A tryptophan on a loop of the target, a type 12 methyltransferase from the Terrabacteria group, was the landmark of this site: all three helices of a 67-residue minibinder gathered around it. The structures described here were computed, not measured, so every effect on binding drawn from them is a prediction.

Target sequence: MQHQDHVQLIHQGISAPGGTWADLGSGGGAFTLALANLLGSGAHIYSVDQDKRALQEQARAMRARFPAVAVEYIVADFTRLLNLPPLDGILLANSLHFVRHKGAVLDQLRSYLRPGGSLLLIEYNADHGNPWVPYPLSYPTWEKLAQQHGFGSTRLLATVPSRFLREMYAALSIMF

Starting binder: GRPEMEPGEFIALIKRVADEVEEQYFTAFAEQVQYFRRLSRQYAADPGSDRLYETLLAAVDYYKANR

Computed backbone of the complex, before any changes:
């Protein structure tokens, strides 16, 4: 996928520019760049990943492309408690399928969000994984799990074909 | 079961598989390749870990069966 493809996948989940967002499991920053493009220069992004080298590569790309967007890079496991300010939104792009026990993580993410905060998920639309994508969840499974953990009004934003595992989807949920 | 490979030999195999997936699938599997390489580095730091060995071996076997 190119940068424009990442933007198109998530753009319907971003209703307003600016705000404070976290990108959890951000990696090399393909969706961090898309998030920065959509939020604009008034935004503050907390980019969290366990892979320091990936964050260093992301930082170079972000400085080159969106130097006016404020970004804090955190080398951490996002399944552990993080020290984050109150957030307007959270992005989980291709990162939740590495988490076997998702409920506890969702409860934790809820604690970072302001009332009415957004949770934007990019994931593989399947309920059975493989060794490369261990714990995916289909959109219907996600909608049900999100509701159980305080994230409602879930809607499907887009799907894109994937040669790797069926297809990917983008979904938006609102904390309640 | 399957005879366990020597750590250095297994690390070399893991690297070869990661390179092949990256070449064949380009950016489509970038996050999965990054995850696999991260597990490989953890294994190199703890080659006695049965969990890491089995996880990496399963990914290798899956790729070989589906390439």
């Amino acid at each position: 996928m190119q940068h424009q493809d990442h933007v198109q996948l998530i753009h319907q989940g971003i209703s307003a520019p600016g705000g404070t967002w976290a990108d959890l499991g951000s990696g090399g920053g393909a969706f961090t760049l898309a998030l920065a493009n959509l939020l604009g220069s008034g935004a503050h992004i907390y980019s969290v990943d366990q892979d320091k080298r990936a964050l260093q590569e992301q930082a170079r790309a972000m400085r080159a492309r969106f130097p006016a967007v404020a970004v804090e890079y955190i080398v951490a496991d996002f399944t552990r408690l993080l020290n984050l300010p109150p957030l307007d939104g959270i992005l989980l792009a291709n990162s939740l399928h590495f988490v076997r026990h998702k409920g506890a993580v969702l409860d934790q993410l809820r604690s970072y969000l302001r009332p009415g905060g957004s949770l934007l998920l990019i994931e593989y639309n399947a309920d059975h994984g493989n060794p490369w994508v261990p714990y995916p969840l289909s959109y219907p499974t996600w909608e049900k799990l999100a509701q159980q953990h305080g994230f409602g009004s879930t809607r499907l934003l887009a799907t894109v074909p994937s040669r790797f595992l069926r297809e990917m989807y983008a979904a938006l949920s609102i904390m309640f | 079961g399957r005879p366990e490979m020597e750590p250095g030999e297994f690390i070399a195999l893991i690297k070869r598989v990661a390179d092949e997936v990256e070449e064949q699938y380009f950016t489509a599997f970038a996050e999965q390749v990054q995850y696999f390489r991260r597990l490989s580095r953890q294994y190199a730091a703890d080659p006695g870990s049965d969990r890491l060995y089995e996880t990496l071996l399963a990914a290798v076997d899956y790729y070989k069966a589906n390439r």

Each step made one or two substitutions in the template, meaning the best design up to that point. Step 1 put leucine in place of the binder's Ala28 and arginine in place of Phe29, both on helix 2. The alanine had grazed target Tyr124, and the phenylalanine had rested against target Phe164. The pair was computed to be strongly unfavorable, and the variant could not be placed reliably on the target. A charge at a hydrophobic contact was a plausible cause, though the two effects could not be separated.

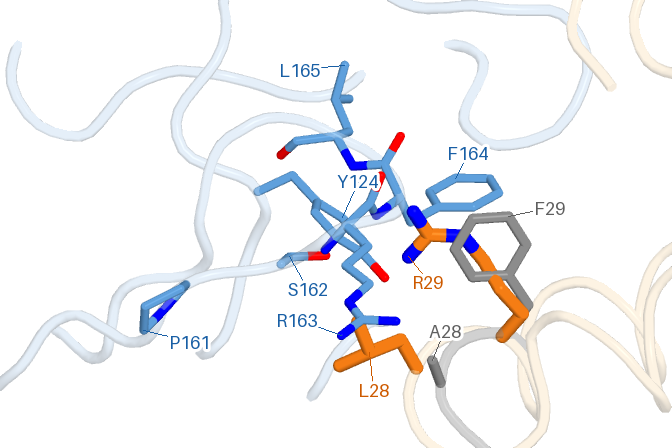
Leu28 and Arg29 overlaid on the template's pose near target Tyr124 and Phe164, with old side chains gray, new ones orange and target residues blue. The close-ups each come from a single predicted structure, whose polar contacts are dashed; the description keeps to bonds found in a majority of the models.

Step 2 tried lysine in place of Val17, a helix 1 residue that lay against the landmark tryptophan, target Trp132. This was computed to be highly unfavorable, leaving no dependable model of the complex. A long, charged side chain probably could not replace a compact nonpolar one beside the indole ring.

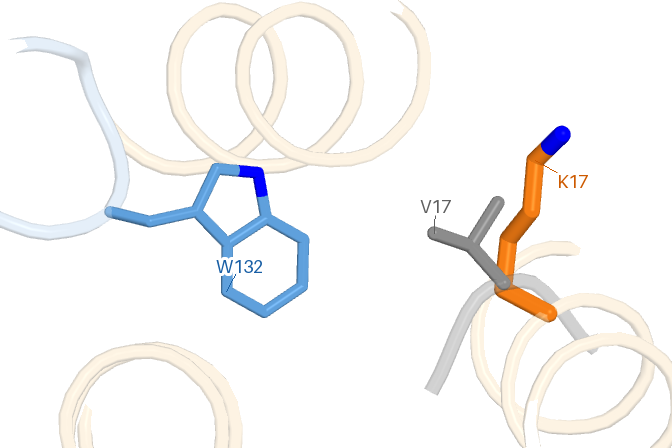
Lysine in place of Val17, overlaid on the template's pose beside target Trp132.

In step 3, lysine stood in place of Arg38, which reached from helix 2 to brush target Asp49, Gln50 and Asp51. The change was computed to be unfavorable, and the binder's placement became uncertain. Since the charge was conserved, arginine's reach or its broad guanidinium group may have mattered.

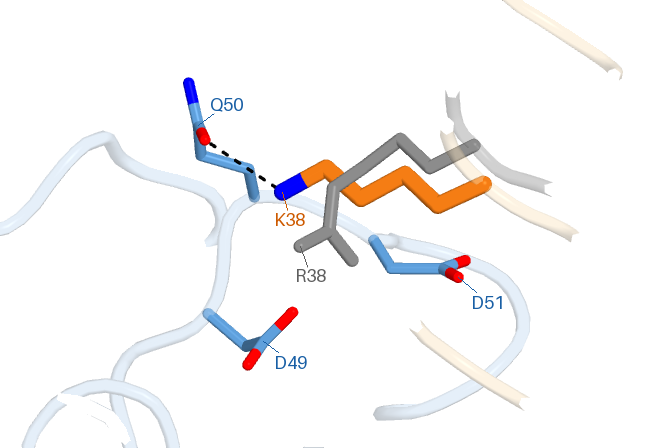
Lysine in place of Arg38, with target Asp49, Gln50 and Asp51.

Step 4 combined glutamate in place of Ala28 with asparagine in place of Glu31 on helix 2. Both old residues made only glancing contacts, the alanine with target Tyr124 and the glutamate with target Asn94 and Phe98. Together the substitutions were computed to be favorable, and the variant became the template.

The new Asn31 hydrogen-bonded to the backbone of target Ala93 and Asn94 and leaned on Phe98, while binder Glu28 only skimmed target Asn94, Tyr124 and Met168. An amide can donate hydrogen bonds as well as accept them, which may have suited that backbone better than a carboxylate, but neither substitution was tested alone.

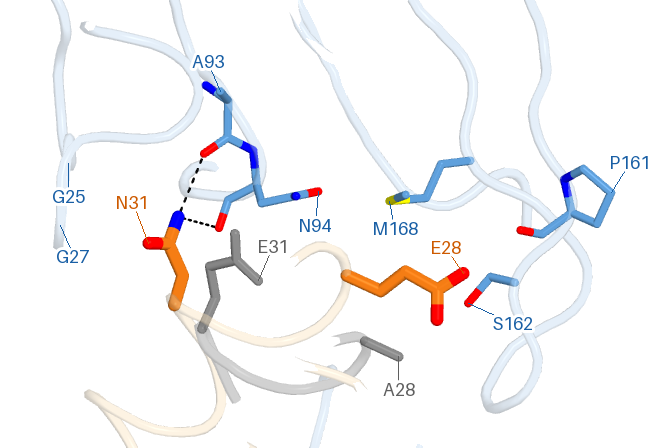
Glutamate in place of Ala28 and asparagine in place of Glu31, near target Ala93, Asn94, Ser162 and Met168.

Step 5 placed tryptophan on helix 3, in place of Tyr62. The tyrosine had lain along target Asn130, Pro131 and Trp132, with hydrogen bonds to Asn130 and the backbone of Phe164. The computed effect was neutral, so the template stayed. Tryptophan touched all four residues but made neither bond, while binder Glu28 and Arg38 gained hydrogen bonds to target Ser162 and Gln50, respectively. Gains and losses may have cancelled.

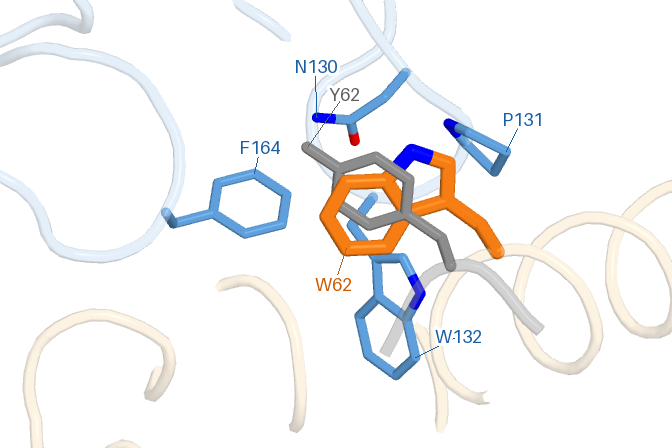
Tryptophan in place of Tyr62, with target Asn130, Pro131, Trp132 and Phe164.

Serine in place of Ala58, which sat on helix 3 against target Pro131, made up step 6. It was computed to make little difference and was not kept. Serine preserved the proline contact, and binder Glu28 again bonded to target Ser162. Either small side chain apparently fitted.

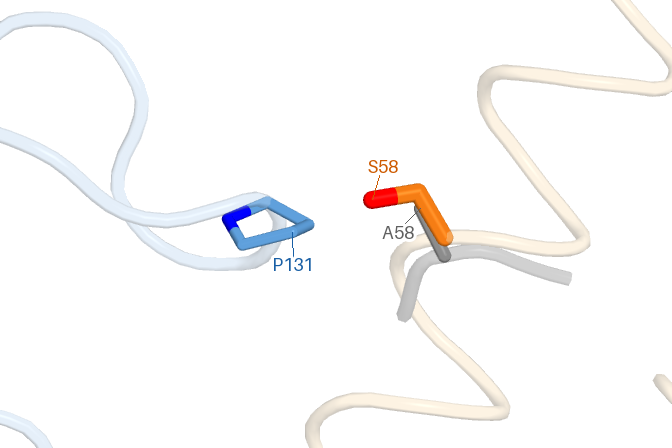
Serine in place of Ala58, beside target Pro131.

Step 7 introduced serine in place of Gln32, a helix 2 residue that hydrogen-bonded to target His97 and pressed against Trp132. Computed to be favorable, this substitution entered the template. Serine gave up the histidine but bonded to the backbone of Trp132 while staying in contact with that residue. Nearby, binder Glu28 settled against target Ser162 with a hydrogen bond, and binder Phe29 reached target Tyr124. The shorter side chain may have let the helix seat more closely.

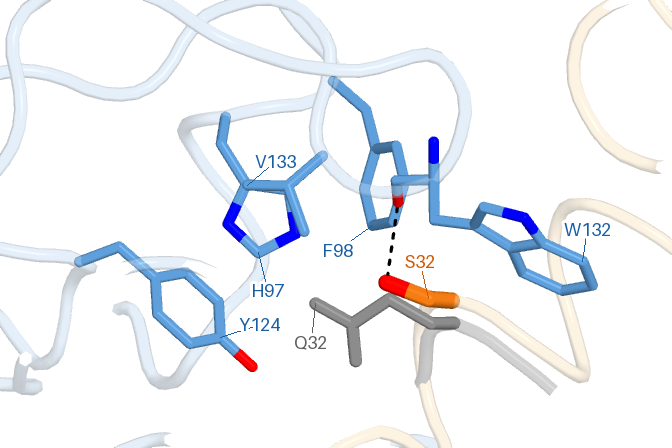
Serine in place of Gln32, with target His97, Phe98, Tyr124 and Trp132.

Step 8 put asparagine in place of Val17, on helix 1 against target Trp132. The result was computed to be strongly unfavorable, with no reliable bound arrangement. Asparagine is uncharged and close to valine in size, so this and the earlier lysine together suggested that the position needed a nonpolar surface.

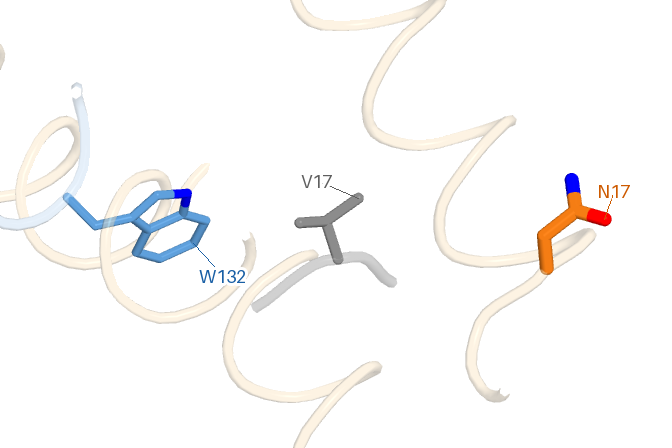
Asparagine in place of Val17, overlaid on the template's pose next to target Trp132.

For step 9, histidine went in place of Phe36, which met target Trp132 from helix 2. By a wide margin this was computed to be unfavorable, and the complex could not be modelled with confidence. Histidine is aromatic too, but its smaller, more polar ring probably covered the tryptophan poorly.

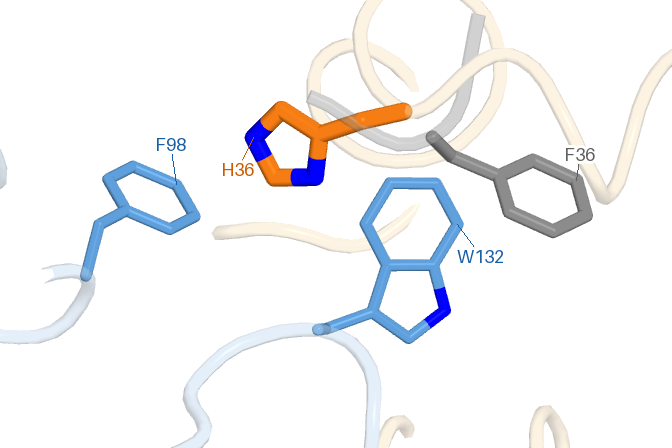
Histidine in place of Phe36, with target Phe98 and Trp132.

Step 10 tested arginine in place of Phe29 alone, at a point when the ring touched both Tyr124 and Phe164 of the target. It was computed to be unfavorable. Arginine retained only the Phe164 contact, and binder Gln34 lost its hold on target Asp49 and Asp51. A charged group likely sat uneasily in this aromatic patch, disturbing contacts farther along the helix.

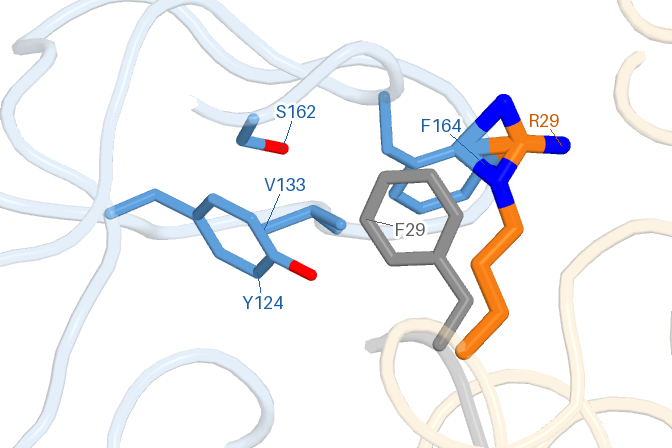
Arginine in place of Phe29, among target Tyr124, Val133, Ser162 and Phe164.

Step 11 brought lysine in place of Gln34, the helix 2 residue that hydrogen-bonded to target Asp49 and lay against Asp51. This substitution was computed to be unfavorable. Lysine formed a salt bridge with Asp49 and still touched Asp51, but binder Tyr62 lost its packing against target Phe164. A salt bridge has to repay the cost of stripping water from two charges, and this one perhaps did not.

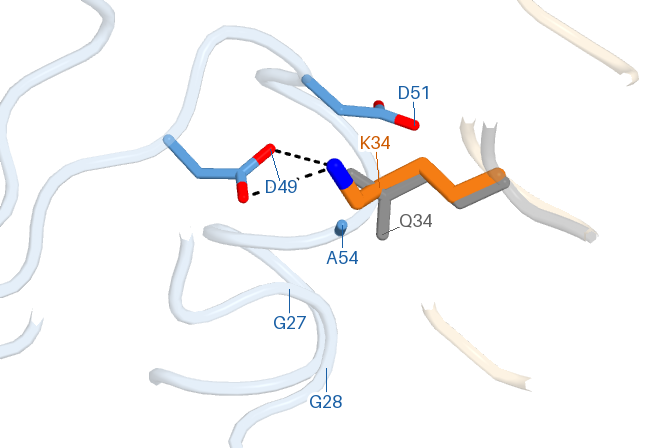
Lysine in place of Gln34, near target Gly27, Asp49 and Asp51.

In step 12, valine went in place of Arg38, whose only contact by then was a light one with target Gln50. The outcome was computed to be unfavorable. Valine made no lasting contact with the target. The sparse contacts did not explain why arginine outdid both valine and lysine, although a far-reaching positive charge near the target's aspartates was one possibility.

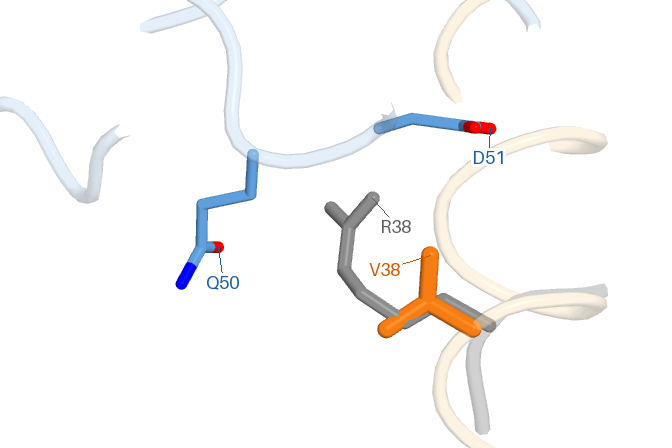
Valine in place of Arg38, with target Gln50 and Asp51.

Methionine in place of Tyr35, a helix 2 residue resting on target Phe98, was step 13. It was computed to be about neutral, and tyrosine stayed. Methionine kept the Phe98 contact, binder Phe29 gained one with target Val133, and binder Arg41 came near the like charge of target Arg53. Covering Phe98 did not seem to require a ring.

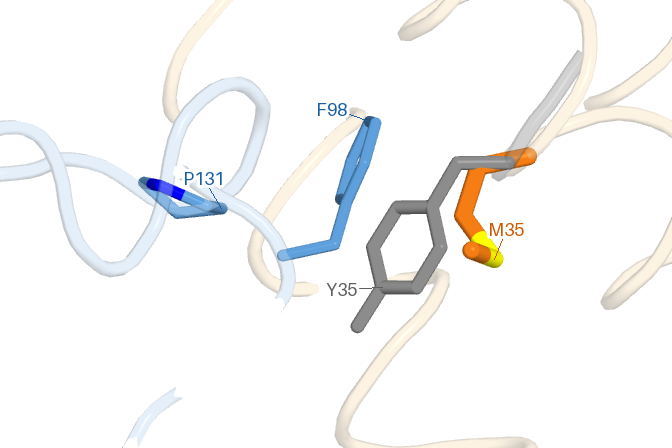
Methionine in place of Tyr35, with target Phe98 and Pro131.

Step 14 set isoleucine in place of Asn31, which bonded to the backbone of target Ala93 and Asn94 and touched Phe98. The exchange was computed to be unfavorable. Isoleucine lay against Asn94 and Phe98, but its side chain could not form hydrogen bonds, the likeliest reason for the loss. Elsewhere, binder Ser32 stopped packing against target Trp132, binder Gln34 traded target Asp49 and Asp51 for Gly27, and binder Arg41 approached target Arg53.

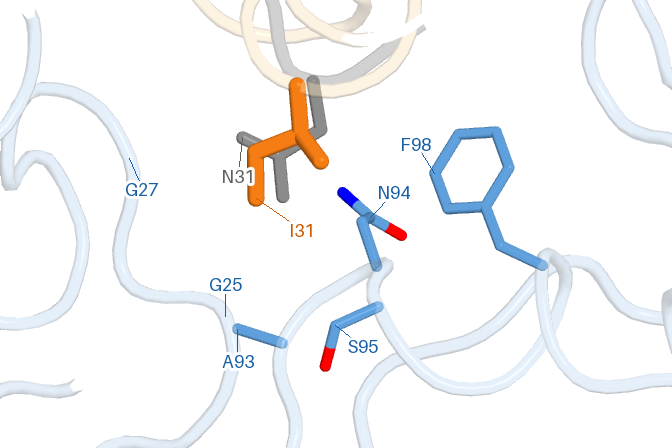
Isoleucine in place of Asn31, near target Gly25, Ala93, Asn94 and Phe98.

Step 15 used leucine in place of Phe29, still in contact with target Tyr124 and Phe164. This was computed to be strongly favorable and was carried forward. Leucine kept the Phe164 contact, while Tyr124 now packed against binder Glu28 and hydrogen-bonded to it. A smaller hydrophobic residue may have made room for its neighbor without the charge that arginine had brought.

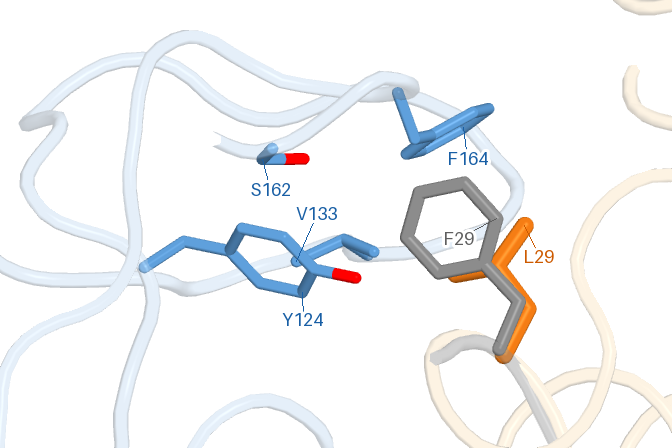
Leucine in place of Phe29, among target Tyr124, Val133, Ser162 and Phe164.

Step 16 put arginine in place of Tyr35, over target Phe98. The substitution was computed to be favorable, and it joined the template. Arginine still lay on Phe98, while two hydrogen bonds disappeared, from binder Thr27 to the backbone of target Met1 and from binder Glu28 to target Tyr124. These contacts did not account for the gain. A cation–π attraction to the ring, which neither tyrosine nor methionine could offer, may have contributed.

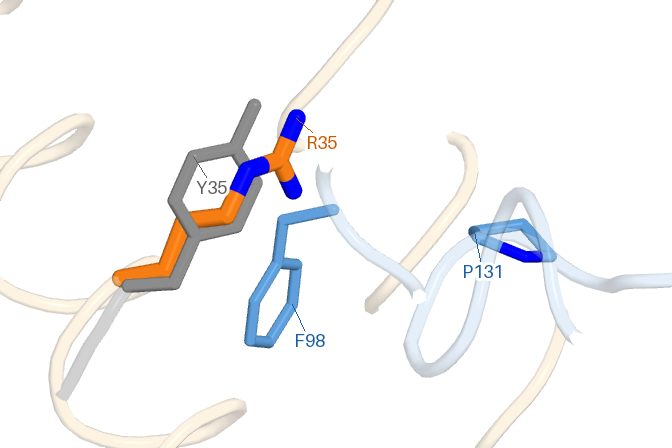
Arginine in place of Tyr35, with target Phe98 and Pro131.

Step 17 paired leucine in place of Tyr25, on helix 1, with lysine in place of Arg41, on helix 2. The tyrosine had rested against target Arg163 and Phe164, and the arginine had formed a salt bridge with target Asp51, close to Arg53. The combination was computed to be highly unfavorable. Leucine kept both of the tyrosine's partners, but lysine had no stable contact, and binder Thr27 parted from target Ala30. The lost salt bridge, the smaller side chain at position 25, or both could have been responsible.

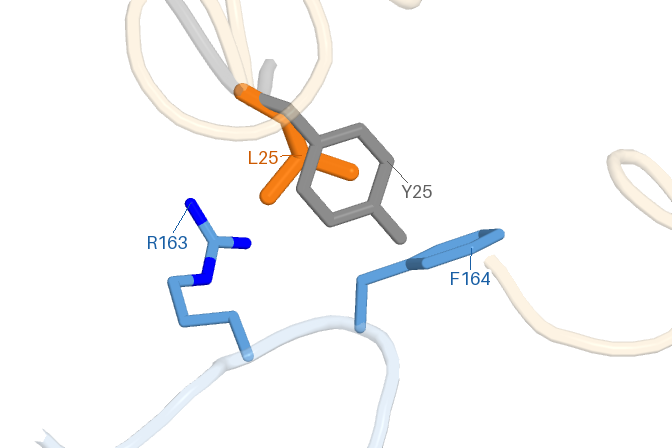
Leucine in place of Tyr25, beside target Arg163 and Phe164.

The best design overall was therefore the template from step 16, carrying Glu28, Leu29, Asn31, Ser32 and Arg35. It was computed to be far more favorable than the start, and its interface was predicted with confidence.

Final binder: GRPEMEPGEFIALIKRVADEVEEQYFTELANSVQRFRRLSRQYAADPGSDRLYETLLAAVDYYKANR

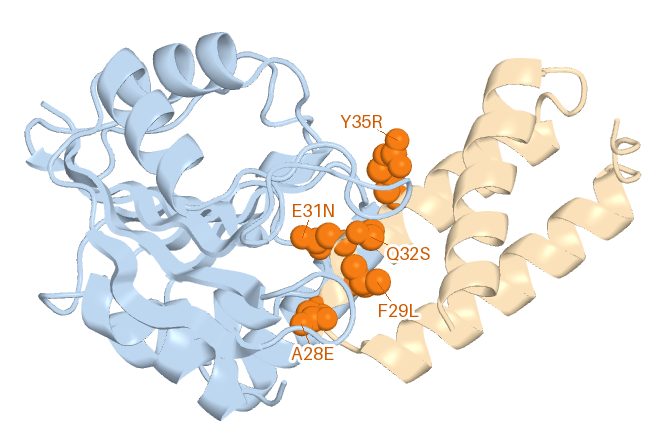
The whole final complex, with the target pale blue, the binder pale orange and side chains that differ from the start as orange spheres.

The predictions favored a largely nonpolar enclosure for target Trp132, built from the binder's Val17, Val21, Phe36, Ala59, Tyr62 and Tyr63, with a small Ser32 bonding to the tryptophan's backbone. Against target Phe164, they preferred leucine at binder position 29 to phenylalanine, and phenylalanine to arginine. Over target Phe98, arginine did best at position 35. Serine at 58 and tryptophan at 62 were tolerated without benefit.

Among the binder's polar contacts, the predictions favored amides: Asn31 for the target backbone at Ala93 and Asn94, and Gln34 for target Asp49. Near the target's aspartates they also favored binder Arg38, despite its faint contacts. The binder's Tyr25, Glu28 and Arg41 belonged to the preferred interface, though none was varied alone. The changes to avoid, as computed, were polar or charged side chains at 17, histidine at 36, arginine at 29, a nonpolar residue at 31, lysine at 34, shorter side chains at 38, and giving up Tyr25 and Arg41 together.